User: The target is the T6SS immunity protein Tdi1 domain-containing protein from Streptococcus.

Target sequence: MSFFNLFKKQKETELFAHFLRKFPPGKQISNISAEQLANYNHRLPQELQDFLLQHGERELADGLLTIINPKDYQGTLNAWLGQDTLDRIPLFKTAFGDLIYYRHLDDTTSDIALLDIHYRQTPVLAYQWQDFFSQLALEDQFTTDLLKQPLYQEAVKSLGPLAPNECYFFTPALVFGGSEQADYLDKGDLLVHHHILQNAV

Starting nanobody, numbered sequentially rather than by an antibody scheme: QVQLVESGGGLVQAGGSLRLSCAASGITISRNEMAWYRQDPGKQRALVARIAVLGMTKYDDSVKGRFTISRDNAKNTVHLQMNSLKPEDTAVYYCNALLNQNGQSYWGQGTQVTVSS

Predicted complex (target, then binder):
């Protein structure tokens, strides 16, 4: 084992430690197995695979963010993207049903993007996957703006907590003239809502 | 309709600084990737800098450490701070918005930057 490899391994462990300090792990929903991740072996970095194996599907920060099993969300992500691919790998869901996913661009290039189901957009969040954990996710605006923590707090009070397969959403949907306000919130099954939004336009 | 209007170009001596601005209308810059490109005569536009929706940045290697892309979401404006300018930085600079929803790009009309030795 080279000194460079040992140093790299220790630094990547610190990336997840700081991230998990800001988004404390909660109750595990289910296991993620190496067999379930096998199709991603030459796409998803081993460090991210190990992170998924260690934590499983699990709520973070009281459900504001959730580690997901990529296999369970690959189908809906591919439908949004109009591609049948394993190069776009869902890693997290938000309380509002958005997905944060890894993009394998080529052998040396990757990044992290958001599927925003409410505005129907797929913006890039970070241009290196490590920067998502070490910089972007640690910014207050990630929690406030992307995860919508203030609105999440209102949603929990008015609608109660989410079941593991649920998300909050807007009725009417934002693309049909709805608004990001507590009065327009509802909750329901995440994958059903994805299907509704995918077929609404 | 989307409109991008650049300003802040001009003539400057080598080692000097310029600040380019791009005022956007018809698009919310906080929800889209914004970028600066440059164009030399007879060449394709080349990426100079880009900024992601929550502020992560990427730079062409030739400008790293000298140029800084930033944005002001309240004013719906993107900036390029250009320091330690070199004659090789002489080009027309364009503001770019890429709508992530459909891959459609919008471009400003460009602003000339000229760096004299």
């Amino acid at each position: 084992m080279s000194f460079f490899n040992l140093f790299k391994k220790q630094k990547e462990t610190e990336l997840f430690a700081h991230f998990l300090r800001k988004f404390p792990p909660g109750k595990q929903i289910s296991n993620i197995s190496a067999e379930q991740l096998a199709n991603y072996n030459h796409r998803l970095p081993q460090e991210l695979q190990d992170f998924l194996l260690q934590h499983g599907e699990r709520e973070l920060a009281d459900g504001l963010l959730t580690i997901i099993n990529p296999k369970d969300y690959q189908g809906t992500l591919n439908a949004w993207l109009g591609q049948d691919t394993l190069d776009r790998i869902p890693l997290f869901k938000t309380a509002f049903g958005d997905l944060i996913y890894y993009r394998h661009l080529d052998d040396t290039t990757s990044d992290i993007a958001l599927l925003d189901i409410h505005y129907r957009q797929t913006p890039v969040l970070a241009y290196q996957w490590q920067d998502f954990f070490s910089q972007l996710a640690l910014e207050d605006q990630f929690t406030t703006d992307l995860l919508k923590q203030p609105l999440y707090q209102e949603a929990v009070k008015s609608l109660g907590p989410l079941a593991p397969n649920e998300c909050y959403f807007f009725t009417p949907a934002l693309v049909f003239g709805g608004s990001e306000q507590a009065d327009y919130l509802d909750k329901g099954d995440l994958l059903v809502h994805h299907h509704i939004l995918q077929n609404a336009v | 309709q989307v409109q991008l209007v650049e300003s802040g170009g001009g003539l400057v001596q080598a080692g000097g600084s310029l600040r380019l601005s791009c005022a956007a209308s018809g698009i919310t810059i906080s929800r889209n990737e914004m970028a600066w490109y440059r164009q030399d005569p007879g060449k394709q536009r080349a990426l100079v800098a880009r900024i992601a929706v929550l502020g992560m940045t990427k730079y062409d290697d030739s400008v790293k450490g000298r140029f800084t892309i930033s944005r002001d979401n309240a004013k719906n404006t993107v900036h390029l701070q250009m320091n330690s300018l070199k004659p090789e930085d002489t080009a027309v600079y364009y503001c770019n918005a890429l709508l992530n929803q459909n891959g459609q790009s919008y471009w400003g009309q460009g602003t000339q930057v000229t760096v004299s030795s």

Reply: The structures of the complexes and all effects on binding are computed, not measured.

User: The first round changes the nanobody's Ala52 to Trp and Met56 to Ile, both in CDR2. What happens?

Reply: Predicted affinity falls sharply, and no reliable binding arrangement emerges. In the template, the best design so far, Ala52 lies against the target's Tyr127 with a backbone hydrogen bond, while Met56 touches Ala126, Asp131, Gln135 and Leu136. Bulky Trp may not fit, or branched Ile may lack Met's reach. The starting design remains the template.

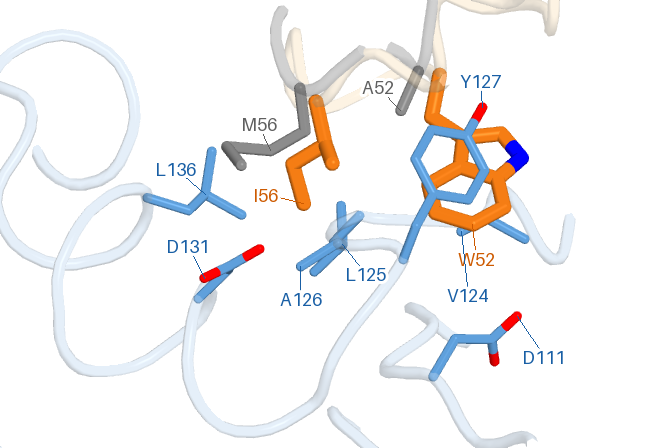
Ala52 to Trp and Met56 to Ile, overlaid on the template's pose near target Tyr127 and Leu136, with old side chains gray, new ones orange and target residues blue. Dashes in these pictures mark polar contacts in a single prediction; the text goes by what most predictions agree on, which may be fewer bonds.

User: What about Met56 to Leu with Thr57 to Leu?

Reply: The pair is predicted to be very harmful, leaving the docking uncertain. Thr57 only grazes the target's Tyr127, so losing Met56's broad contact is the likelier cause, though neither replacement is tested alone.

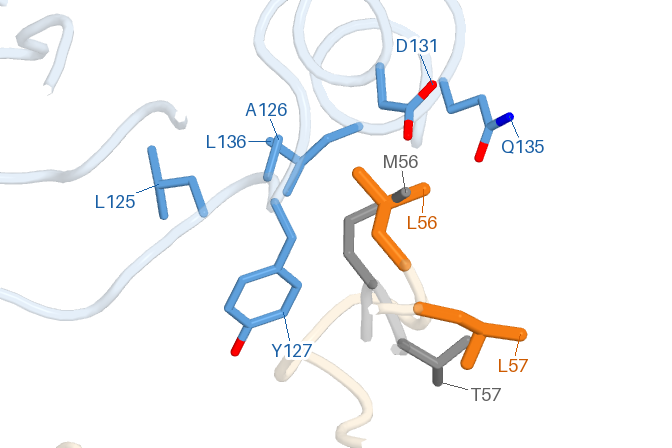
Met56 to Leu and Thr57 to Leu, with target Ala126, Tyr127, Gln135 and Leu136.

User: And Thr57 to Ile with Asn100 to Leu, in CDR3?

Reply: Predicted affinity is lower. Ile57 brushes the target's Tyr127 just as Thr did. Leu100 still rests on Thr122 and Pro123, but Asn's backbone hydrogen bond to Thr122 is gone. A greasy side chain may suit this partly polar loop poorly, though Ile57 could contribute.

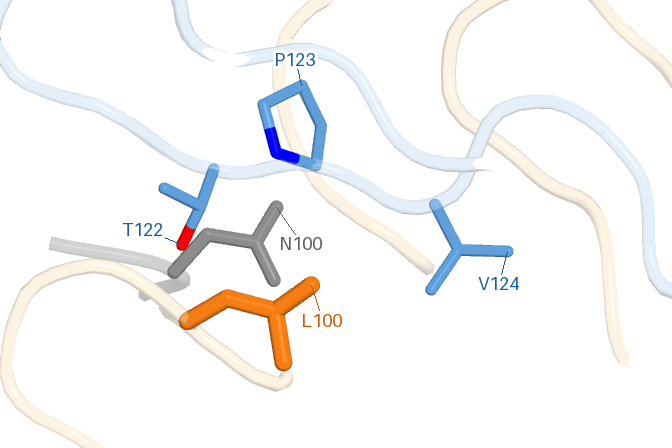
Asn100 to Leu beside target Thr122, Pro123 and Val124.

User: How does Glu33 to Phe, in CDR1, fare with Met56 to Ala?

Reply: It is predicted to be severely damaging, with no dependable model of the complex. Phe cannot make Glu33's hydrogen bond to the target's Tyr127, and Ala removes most of the side chain that reaches Gln135 and Leu136. Either loss might be enough.

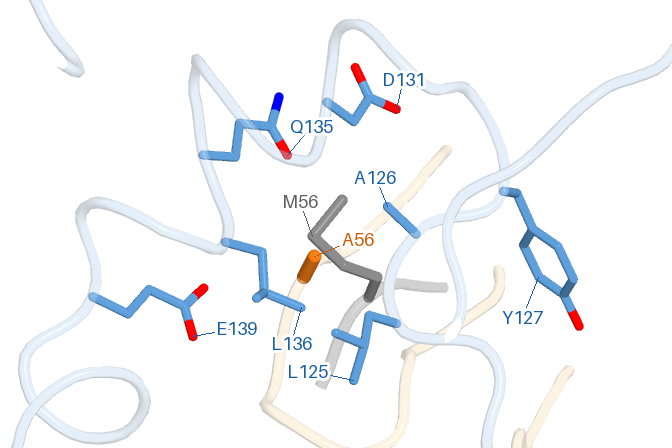
Met56 to Ala, with target Ala126, Asp131, Gln135 and Leu136.

User: What does Asn100 to Ser do?

Reply: Predicted affinity rises, and this variant becomes the template. Ser100 keeps the contact with the target's Pro123 but, in this model, loses the contact and hydrogen bond with Thr122. The contacts therefore don't explain the gain; a smaller residue may simply sit more easily against the loop.

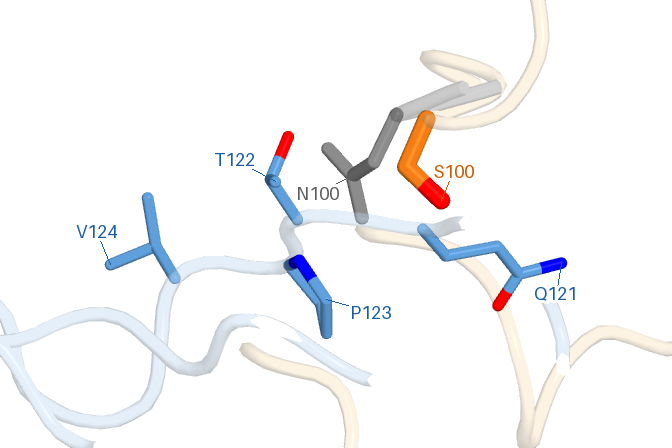
Asn100 to Ser beside target Gln121, Thr122 and Pro123.

User: What follows from Leu54 to Tyr and Lys58 to Glu, in CDR2?

Reply: Together they are predicted to be advantageous, and both join the template. Leu54 meets the target's Leu125, Leu136, Gln141, Phe142 and Leu146; Tyr retains Leu125, Gln141 and Leu146. Its ring could cover the leucines while its hydroxyl suits the patch's polar edge. Glu58 lies against Tyr127 as Lys did, despite the reversed charge. Neither can be credited separately.

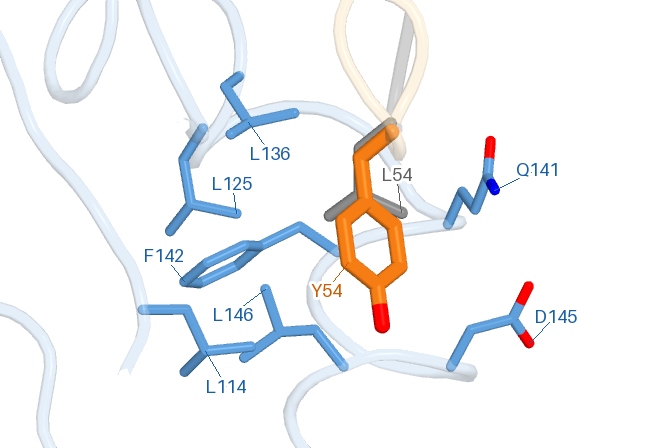
Leu54 to Tyr among target Leu125, Leu136, Gln141, Phe142 and Leu146.

User: Next is Glu33 to Leu with Ala52 to Gly.

Reply: Predicted affinity is far lower, and the nanobody finds no convincing placement. Both original residues touch and hydrogen bond to the target's Tyr127. Leu has no polar group to offer, while Gly removes Ala's methyl and may loosen the backbone that makes the other bond.

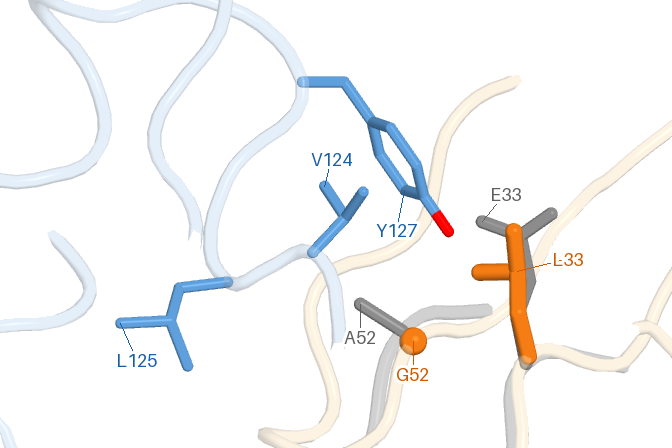
Glu33 to Leu and Ala52 to Gly, overlaid on the template's pose near target Val124, Leu125 and Tyr127.

User: What about Glu33 to Met with Glu58 to Val?

Reply: This is predicted to be highly damaging, again without a trustworthy pose. Both glutamates lie against the target's Tyr127. Met has a similar length to Glu but lacks its carboxylate, so it is a poor substitute for the hydrogen bond from position 33. This round alone cannot rule out Val58.

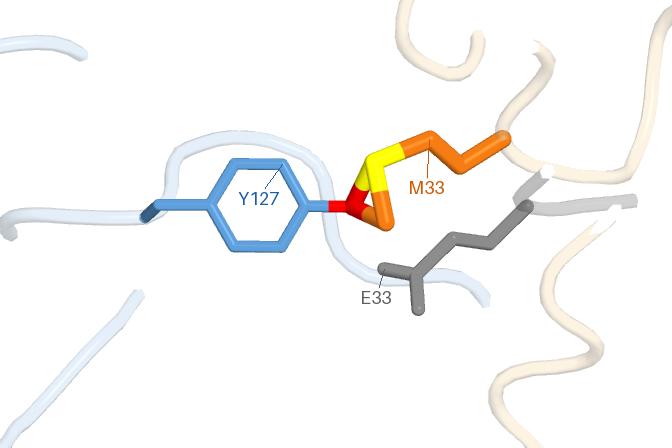
Glu33 to Met beside target Tyr127.

User: And Leu99 to Asp with Gln101 to Thr, in CDR3?

Reply: The combination is predicted to be helpful and is carried into the template. Gln101 only skims the target's Arg120 and Gln121, whereas the shorter Thr hydrogen bonds to Gln121. That bond is a plausible source of the gain. Neither Leu99 nor Asp99 contacts the target consistently, although an indirect effect on the loop is possible.

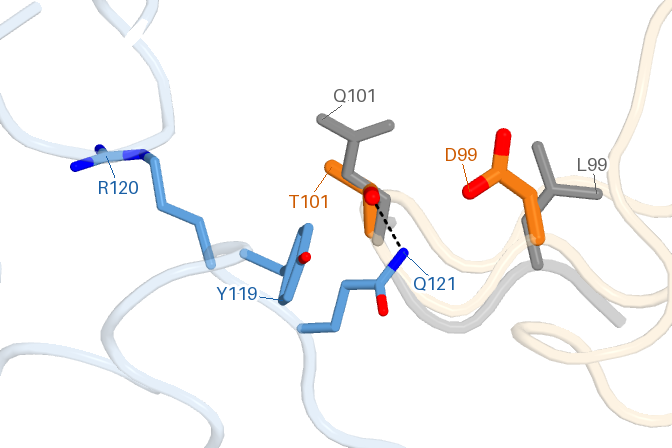
Leu99 to Asp and Gln101 to Thr, with target Tyr119, Arg120 and Gln121.

User: How do Ser100 to His and Thr101 to Gly compare?

Reply: Predicted affinity falls. In the current template, Ser100 touches the target's Gln121 and Pro123, and its backbone hydrogen bonds to that of Thr122. The larger His keeps only the Pro123 contact, and Gly101 loses the hydrogen bond to Gln121. Both may weaken CDR3's hold.

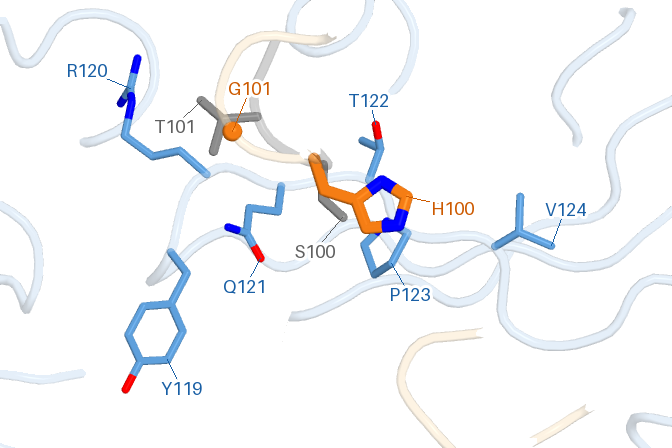
Ser100 to His and Thr101 to Gly along target Gln121, Thr122 and Pro123.

User: What happens with Glu58 to Val and Thr101 to Ser?

Reply: They are predicted to be harmful. Val58 still meets the target's Tyr127, but Ser101 merely brushes Arg120 and Gln121, losing the hydrogen bond, even as Ser100 gains a backbone hydrogen bond to Thr122. Thr's methyl may help orient its hydroxyl. Since the pose survives Val58 here, Met33 looks the likelier cause of the earlier collapse.

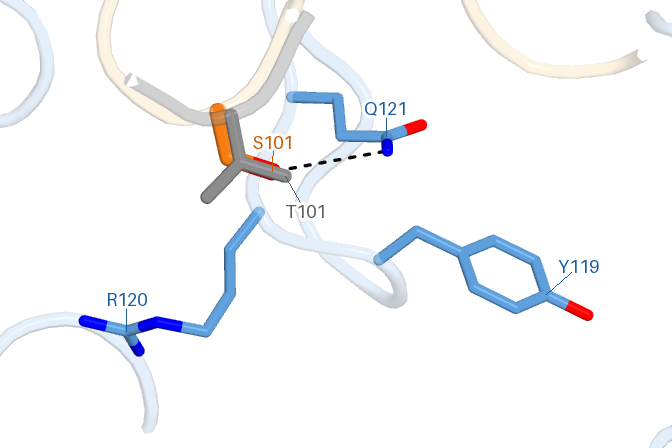
Thr101 to Ser near target Tyr119, Arg120 and Gln121.

User: What about Arg31 to Ile, in CDR1?

Reply: Predicted affinity is lower with this single replacement. Arg31 rests against the target's Tyr119, while Ile leaves that ring and only grazes Gln121. The nanobody's Thr101 also loses its hydrogen bond to Gln121, suggesting that position 31 affects how CDR3 sits.

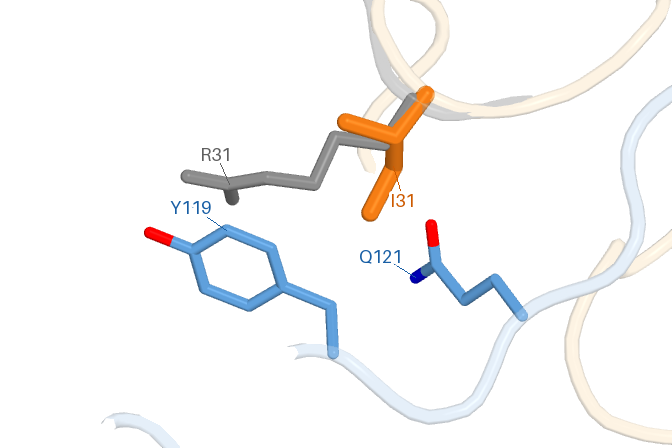
Arg31 to Ile, with target Tyr119 and Gln121.

User: And Arg50 to His with Tyr54 to Asn, in CDR2?

Reply: Predicted affinity drops steeply, and the binding mode becomes uncertain. Arg50 lies against the target's Tyr127, which the shorter His may not reach. Small, polar Asn is a poor match for Leu125 and Leu146, which Tyr54 covers. Either could be responsible.

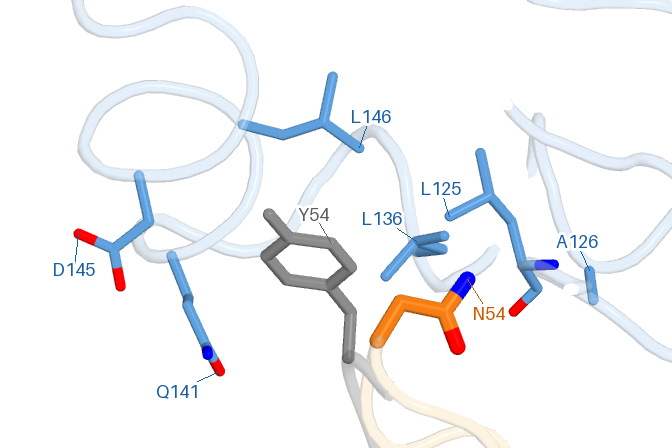
Tyr54 to Asn, overlaid on the template's pose near target Leu125, Gln141 and Leu146.

User: What do Arg31 to Asp and Arg50 to Val do?

Reply: They are predicted to be very damaging, and no reliable complex results. The arginines lie against the target's Tyr119 and Tyr127, respectively. Arg's long chain and flat, charged end suit aromatic rings, and neither Asp nor Val offers that shape. The pair also makes the nanobody more negative.

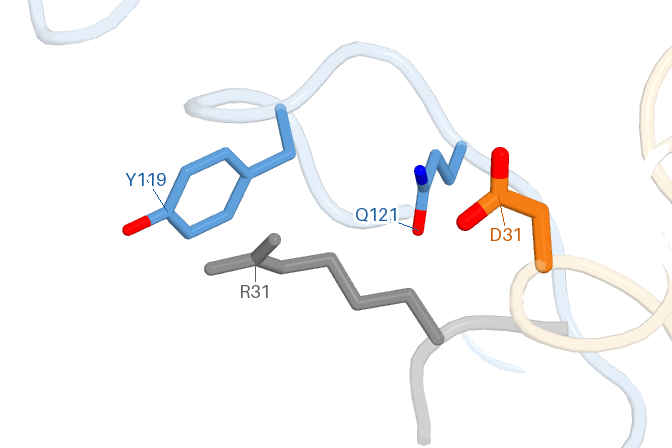
Arg31 to Asp, with target Tyr119 and Gln121.

User: How about Arg31 to Ile with Thr57 to Val?

Reply: Predicted affinity falls. Ile31 again gives up the target's Tyr119, and Gln121 loses both its contact with the nanobody's Ser100 and its hydrogen bond with Thr101. Val57, like Thr, hardly reaches Tyr127. The result resembles Ile31 alone, so Val57 offers no evident rescue.

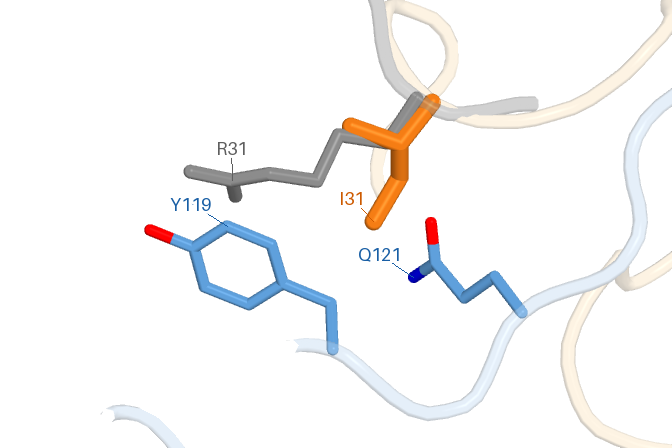
Arg31 to Ile near target Tyr119 and Gln121.

User: What does Tyr54 to Asn do by itself?

Reply: It is predicted to be severely harmful, leaving no credible pose. Leu and Tyr both support the modelled complex, so position 54 probably needs a sizeable nonpolar surface against the target's Leu125 and Leu146. Asn54 is also enough to account for the earlier result with His50, whose own effect remains unknown.

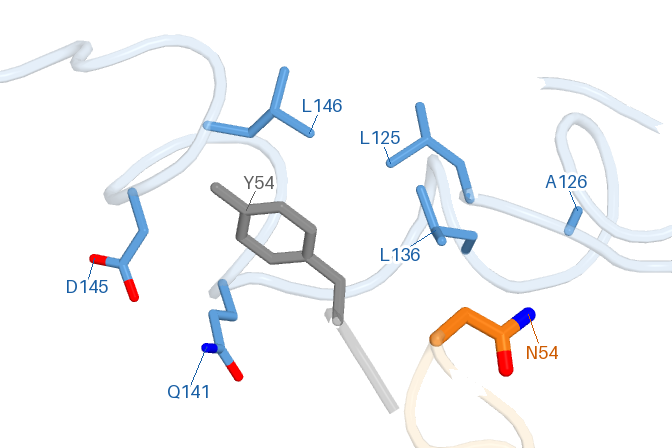
Tyr54 to Asn, with target Leu125, Gln141 and Leu146.

User: And Arg31 to Lys with Glu58 to Leu?

Reply: Predicted affinity is lower. Leu58 keeps the contact with the target's Tyr127. Lys31 preserves the positive charge yet, like Ile, leaves Tyr119 and only skims Gln121. This suggests that Arg's shape matters beyond its charge, although Leu58 may share the blame.

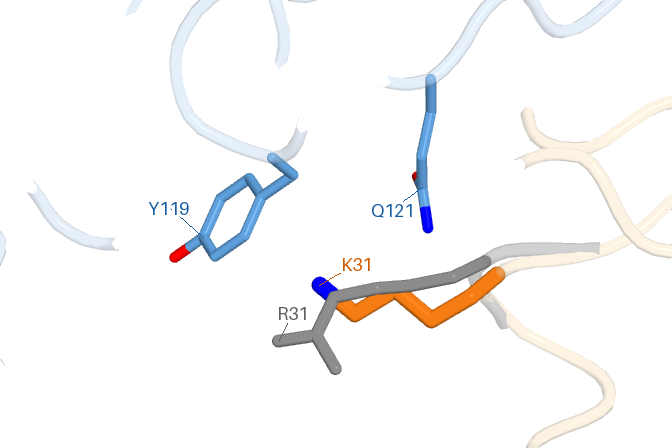
Arg31 to Lys beside target Tyr119 and Gln121.

User: Which design comes out best overall?

Reply: The template carrying Leu54 to Tyr, Lys58 to Glu, Leu99 to Asp, Asn100 to Ser and Gln101 to Thr. Its predicted affinity is far higher than the starting design's, and its interface is modelled with confidence.

Final sequence: QVQLVESGGGLVQAGGSLRLSCAASGITISRNEMAWYRQDPGKQRALVARIAVYGMTEYDDSVKGRFTISRDNAKNTVHLQMNSLKPEDTAVYYCNALDSTNGQSYWGQGTQVTVSS

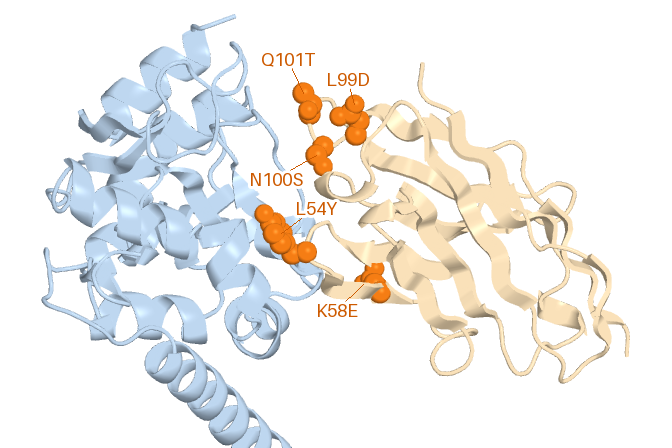
The final complex, with the target pale blue, the nanobody pale orange and side chains that differ from the start as orange spheres.

User: What does this target want from a binder?

Reply: The predictions favor a binder that follows the target's loop from Tyr119 to Tyr127 and covers the neighboring helical patch. Around Tyr127, they favor the nanobody's hydrogen-bonding Glu33, long Arg50 and small Ala52, with flexible Met56 reaching toward Gln135 and Leu136. Those four are only changed in pairs, so their individual importance is inferred. Position 58 keeps its Tyr127 contact with varied side chains, with Glu in the best design.

Position 54 needs a large, mostly nonpolar side chain against the target's Leu125 and Leu146. Further along the interface, the predictions favor the nanobody's Arg31 against Tyr119, Val53 left on Pro123, a small Ser100 beside Thr122, and Thr101 hydrogen bonding to Gln121.

They argue against a small polar residue at 54, nonpolar replacements at 33, shortening the arginines, adding bulk at 100 and trimming Thr101.